Engineer: This site on CheW, the purine-binding chemotaxis protein from Caldicoprobacter, mixes acidic side chains, arginines and exposed hydrophobic residues. A binder has to cover the nonpolar surface while compensating any charges it takes out of water.

The target sequence is: MKLPKSSELKQYIVFEIDEEIYAVDVLFVESIERMAQITRVPHSPYEVLGVINLRGDVIPVMSARRVLGYEEIPLTDATRVAIVRHNEYRIGMIVDRVTEILNVPNDKVQWGVEALDGKRKGVISGLINLGDKPVMVMDIPRTLELLLN

The starting antibody Fv is: VH: DVQLQESGPSLVKPSQTLSLTCSVTGDSVDVGRWSWIRKFPGNRLEYMGYVSKSGRTYYNPSLKSRISITRDTSKNQYYLDLNSVTTEDTATYYCANLARSYWGQGTLVTVSA VL: DIVLTQSPATLSVTPGNSVSLSCRASQSILIALHWYQQKSHESPRLLIKAADERMSGIPSRFSGSGSGTDFTLSINSVETEDFGMYFCQQAYLFPLTFGGGTKLEIK

A model of the two together, with the target as the first chain:
Amino acid sequence: MKLPKSSELKQYIVFEIDEEIYAVDVLFVESIERMAQITRVPHSPYEVLGVINLRGDVIPVMSARRVLGYEEIPLTDATRVAIVRHNEYRIGMIVDRVTEILNVPNDKVQWGVEALDGKRKGVISGLINLGDKPVMVMDIPRTLELLLN
Amino acid sequence: DVQLQESGPSLVKPSQTLSLTCSVTGDSVDVGRWSWIRKFPGNRLEYMGYVSKSGRTYYNPSLKSRISITRDTSKNQYYLDLNSVTTEDTATYYCANLARSYWGQGTLVTVSA
Amino acid sequence: DIVLTQSPATLSVTPGNSVSLSCRASQSILIALHWYQQKSHESPRLLIKAADERMSGIPSRFSGSGSGTDFTLSINSVETEDFGMYFCQQAYLFPLTFGGGTKLEIK
């Protein structure tokens, strides 16, 4: 007997990379911030650009473009830092733009999807199908484990 | 091979609109960001702005509301309009895709009465 | 806007000698600094991307270094085809900005 699918809504923060749409479960997001000046830290992983000072707290920042295998671009006034949190990790994720909060029925999310290329293979865990274009769900816990361990 | 070619008038009168075309071959204006850059007499380079693959634009605040960058994907072209020009707009204008290091040859536009 | 200050404005060198060109940014731009060469009547040519990544087809006598605010383009054993203008450009934050250039000329 199959259990019925949940009709509950989950909230996602939707962001853009290279005008493509990605989503992160809102439960992993502490806040959305404007860009602060980045201070470089030697010997950090490629995807980690350095640290920022967020209201007195020194927080490492990573580039979502590098995590997802895109070329870097210069920052704009639309650039945002999503402060993501999981377990002991608190890290800024730099994205091109944050667009909306999306409420999605659980049955509209397809989990366990195959990555489109090698870079995204470890960090995308699902798709939200809302019609025209699927929205890729970024797995924050997995991403942080791959980058910081 | 990718080629970018600027075209348009070489002489524009003050207060008029400077209009240039960049024709792109070997790549599509639907991909990436397509920029205009100008070089003034005296070798000063100024980034003017871009149009993106989705048609979004960025304009240098120094140009304020005088600049418009548009594209026509069916012709594989993008365009610069610079309104209300003065002699200080005399420069060599380049179209470019900086991320891929594509530059046009440049076209000198002189603003003179 | 991020200001890039290049020095010296003019650098006279005898072919075979080595030179260094400086670019200083008004704020940290991490490693987002490009170096261009521009010869008379030509468009700019990208030599070095991201502070130290030499582009394909660029001779190994060109190298870049630096991070943060201080960047250097080095040309080891200058050749006659190297004379011309050199510009740095920051790719950290829009609007993109260029340095004022260094003219490399024969001594």

Analyst: The structures are models, and every verdict on binding is computed from them rather than measured. Numbering runs sequentially along each chain, with no antibody scheme.

Engineer: Light-chain F94, in CDR-L3, rests against target P74 and T76 and shares a backbone hydrogen bond with L75. How would you describe the predicted impact of F94A on binding?

Analyst: Positive, most likely, so this mutant becomes the reference, the best design so far and the base for further mutations. Alanine keeps the backbone bond but gives up the packing, and heavy-chain K53 stops touching target E19. Those losses don't explain the gain, though the ring may have crowded the target loop.

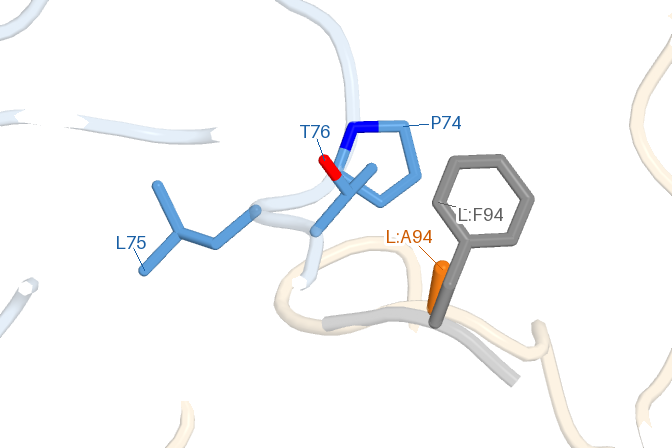
Light-chain F94A beside target P74, L75 and T76, with the old side chain gray, the new one orange and target residues blue. Each close-up shows one of several predicted models, with close polar atoms joined by dashes; some don't hold up in repeat predictions, and the text doesn't count them.

Engineer: Heavy-chain R56, in CDR-H2, forms salt bridges with target E16 and E19, close to the like charge of R97. What does R56Y do to the modelled strength of the complex?

Analyst: Weakens it greatly, so R56 stays. The mutant has no reliable predicted placement on the target. The salt bridges, which tyrosine cannot make, probably outweigh any repulsion from R97.

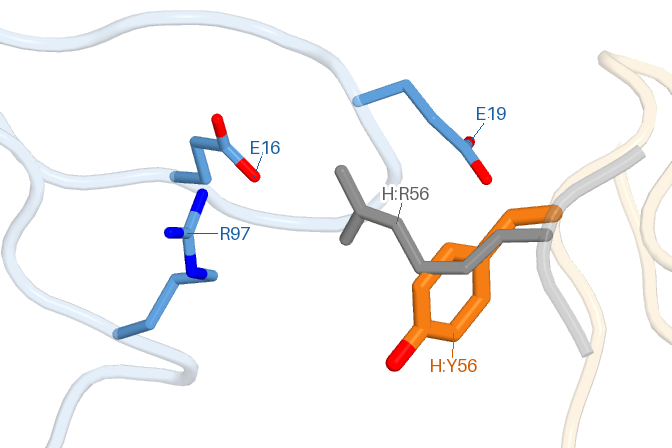
Heavy-chain R56Y with target E16, E19 and R97.

Engineer: Light-chain L96, in CDR-L3, sits against target P74. Tell me what L96F does to predicted affinity.

Analyst: Lowers it sharply, and the reference stands. The model finds no convincing arrangement of the complex, so I can only infer that a rigid aromatic ring is too bulky beside the proline.

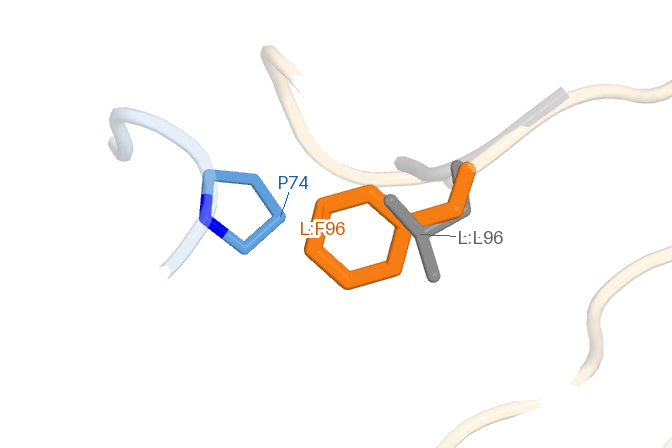
Light-chain L96F, overlaid on the reference pose, with target P74.

Engineer: Heavy-chain S54, in CDR-H2, hydrogen bonds to target E19 through both backbone and side chain. Is S54R predicted to strengthen or weaken binding?

Analyst: Predicted to weaken it severely, so serine stays. There is no trustworthy geometry to inspect. Arginine looks complementary to glutamate, but its long side chain probably cannot reproduce the close bond of a small hydroxyl.

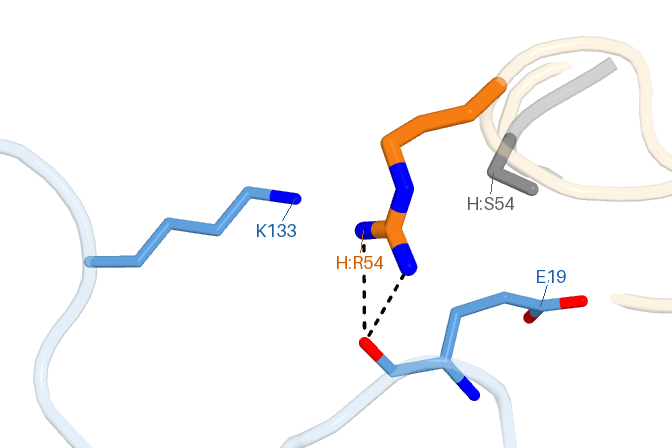
Heavy-chain S54R with target E19 and K133.

Engineer: Heavy-chain R33, in CDR-H1, touches target I73 and lies near R65. Light-chain A32, in CDR-L1, has no steady contact, and light-chain A91, in CDR-L3, grazes target I73 and P74. Up, down or flat: how does heavy-chain R33Y with light-chain A32Y and A91S affect predicted binding?

Analyst: Up, and all three enter the reference. Heavy-chain Y33 hydrogen bonds to target D18 and R65 and lies against E71 and I73. Light-chain Y32 hydrogen bonds to target R66 and E72 and packs against the latter, while light-chain S91 remains marginal. Tyrosine's hydroxyl can donate and accept hydrogen bonds, which plausibly suits these mixed charges, and removing an arginine near R65 may help. No single mutation can be given the credit.

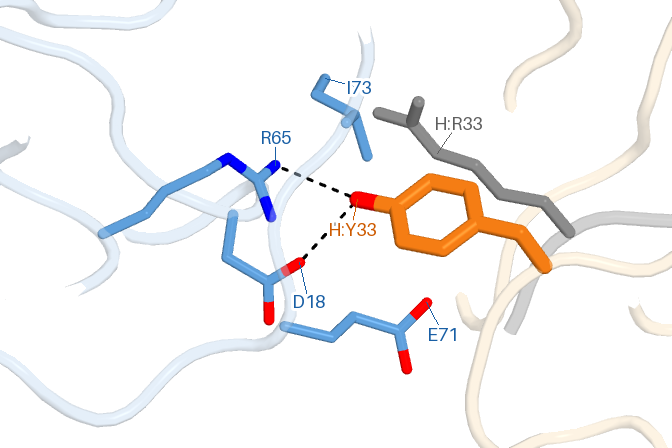
Heavy-chain R33Y with target D18, R65, E71 and I73.

Engineer: Light-chain Y92, in CDR-L3, packs against target L75, and their backbones share a hydrogen bond. What is the expected impact of Y92A on binding?

Analyst: Strongly negative, most likely, so Y92 is retained. The backbone bond survives, but the packing disappears. That suggests covering this hydrophobic leucine matters in its own right.

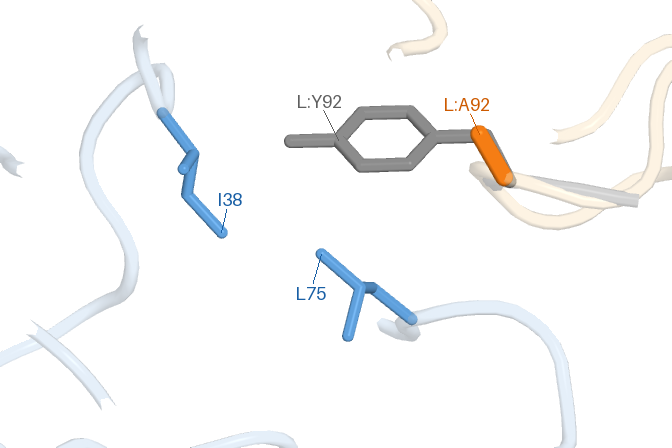
Light-chain Y92A with target I38 and L75.

Engineer: Heavy-chain S54 still holds target E19 by backbone and hydroxyl. What does S54T do to the computed strength of the complex?

Analyst: Nothing notable, and the reference keeps serine. Threonine makes the side-chain bond and adds packing against E19, but loses the backbone bond. Keeping a small residue with a hydroxyl probably makes this an even trade.

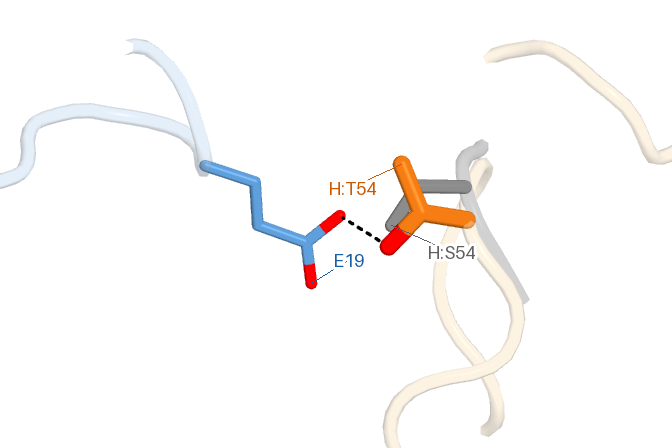
Heavy-chain S54T with target E19.

Engineer: Heavy-chain K53, in CDR-H2, lies along target D18 and forms a salt bridge with it. Tell me what K53F does to predicted affinity.

Analyst: Lowers it a great deal, so lysine stays. Phenylalanine still touches D18 but cannot pair with its charge, and heavy-chain S54 loses its backbone bond to target E19. Covering a carboxylate with a nonpolar ring is probably costly.

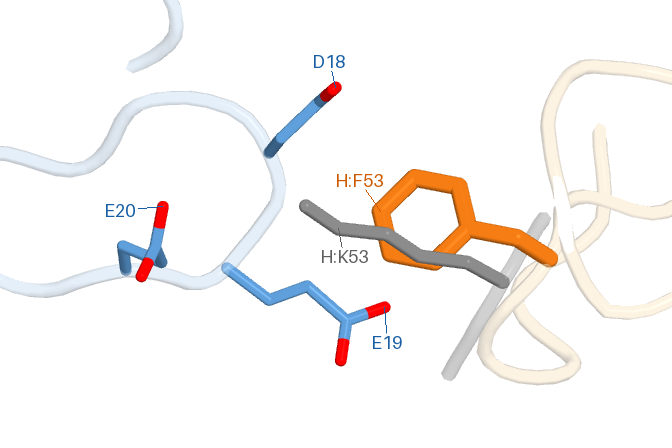
Heavy-chain K53F with target D18, E19 and E20.

Engineer: Heavy-chain A99, in CDR-H3, just reaches target E71. Light-chain L30, in CDR-L1, rests on target I38, and light-chain S91 brushes target I73 and P74. Is heavy-chain A99Y with light-chain L30D and S91T predicted to strengthen or weaken binding?

Analyst: Predicted to weaken it drastically, and none is carried forward. No dependable binding mode emerges. Placing aspartate against hydrophobic I38 is a plausible cause, but added bulk at either of the other positions could also be responsible.

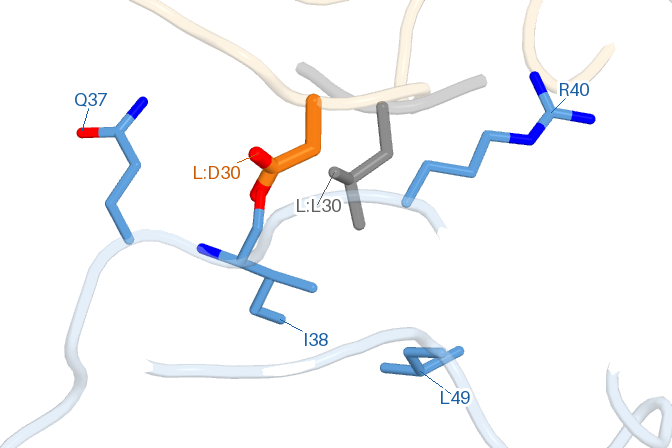
Light-chain L30D with target Q37, I38, R40 and L49.

Engineer: Return to light-chain L96, packed against target P74. Up, down or flat: how does L96V affect modelled binding?

Analyst: Up, and valine joins the reference. It only skims P74, so added contact is not the explanation. Together with the phenylalanine result, this suggests a tight space where a smaller hydrophobic residue lets the surrounding interface settle.

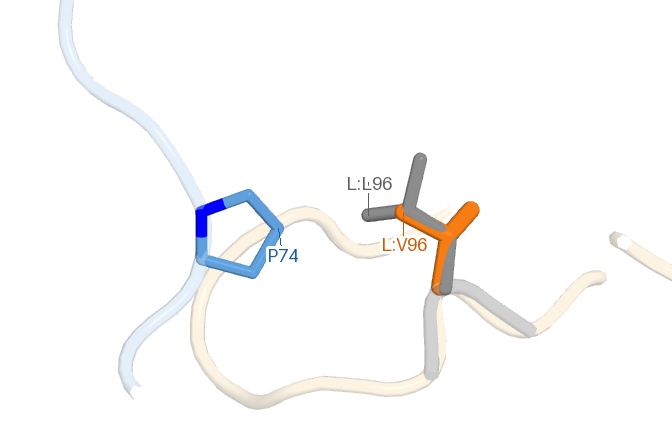
Light-chain L96V with target P74.

Engineer: Light-chain Y32 hydrogen bonds to target R66 and E72 and leans on E72. How would you describe the predicted impact of Y32R?

Analyst: Very negative, most likely, so tyrosine remains. Arginine keeps the packing and gains a salt bridge with E72, but brings positive charge close to R66. That repulsion and the loss of tyrosine's hydrogen bonds probably cost more than the bridge returns.

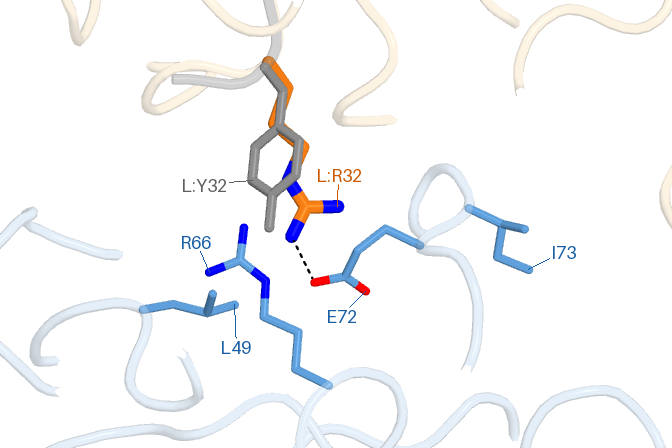
Light-chain Y32R with target L49, R66, E72 and I73.

Engineer: Light-chain I31, in CDR-L1, contacts target R40. What does I31T do to the expected strength of the complex?

Analyst: Nothing notable, and the reference is unchanged. Threonine also packs against R40. Both side chains are beta-branched, and that shared shape may be enough here.

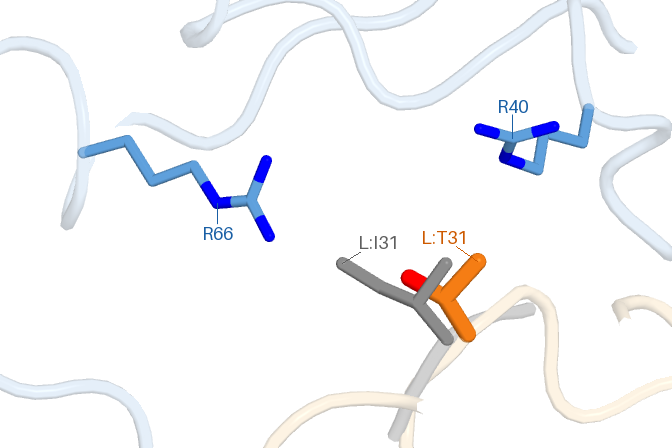
Light-chain I31T with target R40 and R66.

Engineer: Take heavy-chain S54 again, with its backbone and side-chain bonds to target E19. Tell me what S54F does to computed affinity.

Analyst: Lowers it, so the mutation is dropped. The ring lies against E19, but neither hydrogen bond remains. With threonine tolerated and both arginine and phenylalanine disfavored, the position appears to need a compact side chain with a hydroxyl.

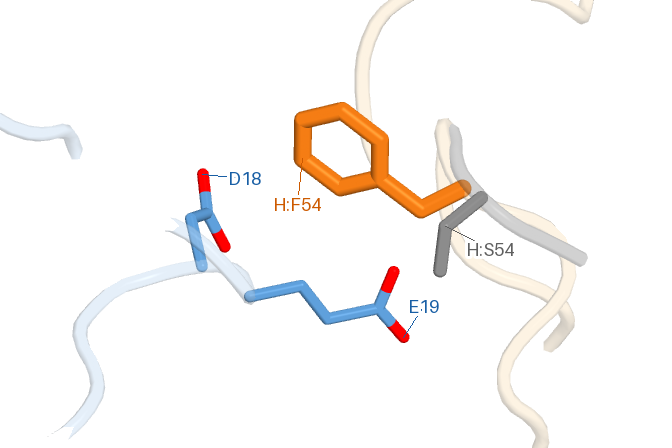
Heavy-chain S54F with target D18 and E19.

Engineer: Heavy-chain K53 now forms salt bridges with target D18 and E20, packs against D18 and bonds to its backbone. Light-chain S28, in CDR-L1, grazes target Q37 and I38, and light-chain A94 has its backbone bond to target L75. Is heavy-chain K53Y with light-chain S28R and A94V predicted to strengthen or weaken binding?

Analyst: Predicted to weaken it greatly, so the reference holds. Heavy-chain Y53 hydrogen bonds to the backbone and side chain of target D18 and packs against D18 and E19. Light-chain R28 meets target Q37, while light-chain V94 keeps the backbone bond and touches target P74 and T76.

However, lysine's salt bridges are gone, and target E19 loses both the backbone bond from heavy-chain S54 and the bridge from heavy-chain R56. Lost charge pairing would fit the K53F result, although the light-chain mutations may contribute.

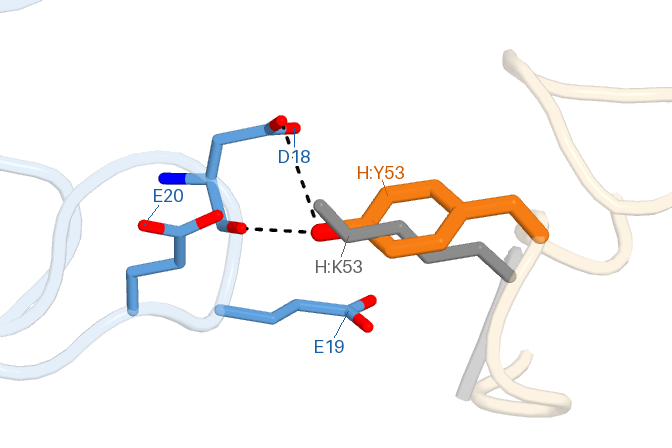
Heavy-chain K53Y with target D18, E19 and E20.

Engineer: Heavy-chain Y50, in CDR-H2, makes only glancing contact with target I73. Up, down or flat: how does Y50Q affect predicted binding?

Analyst: Flat, so tyrosine stays. Glutamine has no persistent target contact, while heavy-chain R100 gains packing against target E71. Position 50 probably contributes little directly.

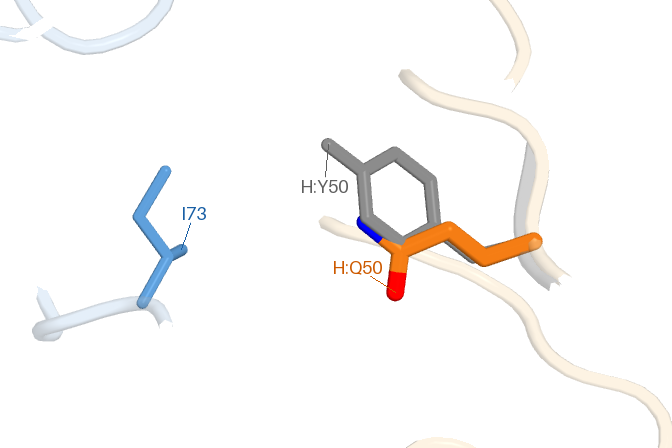
Heavy-chain Y50Q with target I73.

Engineer: Which design comes out best overall?

Analyst: The one carrying heavy-chain R33Y and light-chain A32Y, A91S, F94A and L96V. Its predicted binding is far better than the starting design's, and its interface is modelled with confidence.

Its sequence is: VH: DVQLQESGPSLVKPSQTLSLTCSVTGDSVDVGYWSWIRKFPGNRLEYMGYVSKSGRTYYNPSLKSRISITRDTSKNQYYLDLNSVTTEDTATYYCANLARSYWGQGTLVTVSA VL: DIVLTQSPATLSVTPGNSVSLSCRASQSILIYLHWYQQKSHESPRLLIKAADERMSGIPSRFSGSGSGTDFTLSINSVETEDFGMYFCQQSYLAPVTFGGGTKLEIK

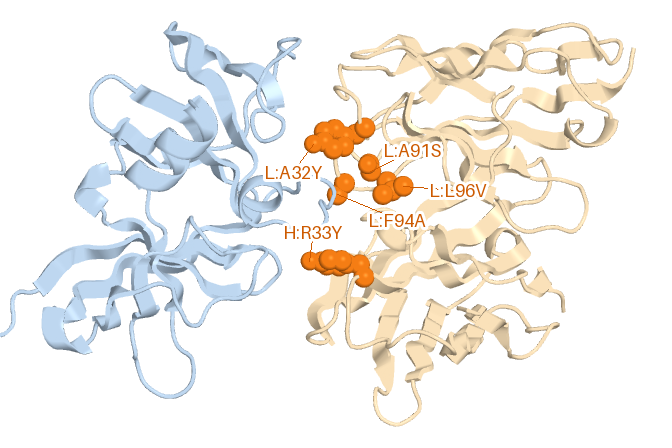
The whole final complex, with the target pale blue, the binder pale orange and side chains that differ from the start as orange spheres.

Engineer: What does this target want from a binder?

Analyst: At the target's acidic stretch of E16, D18, E19 and E20, the predictions favor positive charges at heavy-chain 53 and 56 and a small hydroxyl residue at 54, alongside the hydrogen bond from heavy-chain S52. Where target R65 and R66 sit among acids, they favor neutral tyrosines at heavy-chain 33 and light-chain 32, though those arrived together.

Around target P74 and L75, they favor backbone bonds from light-chain 92 and 94, with tyrosine packing at 92 and small side chains at 94 and 96. Light-chain L30 and L93 supply hydrophobic contact with target I38 and L75, respectively, though neither is varied alone.

The predictions argue against trading salt bridges for aromatic rings, putting bulk at heavy-chain 54 or beside target P74, and reaching for target E72 with a positive charge that also approaches R66.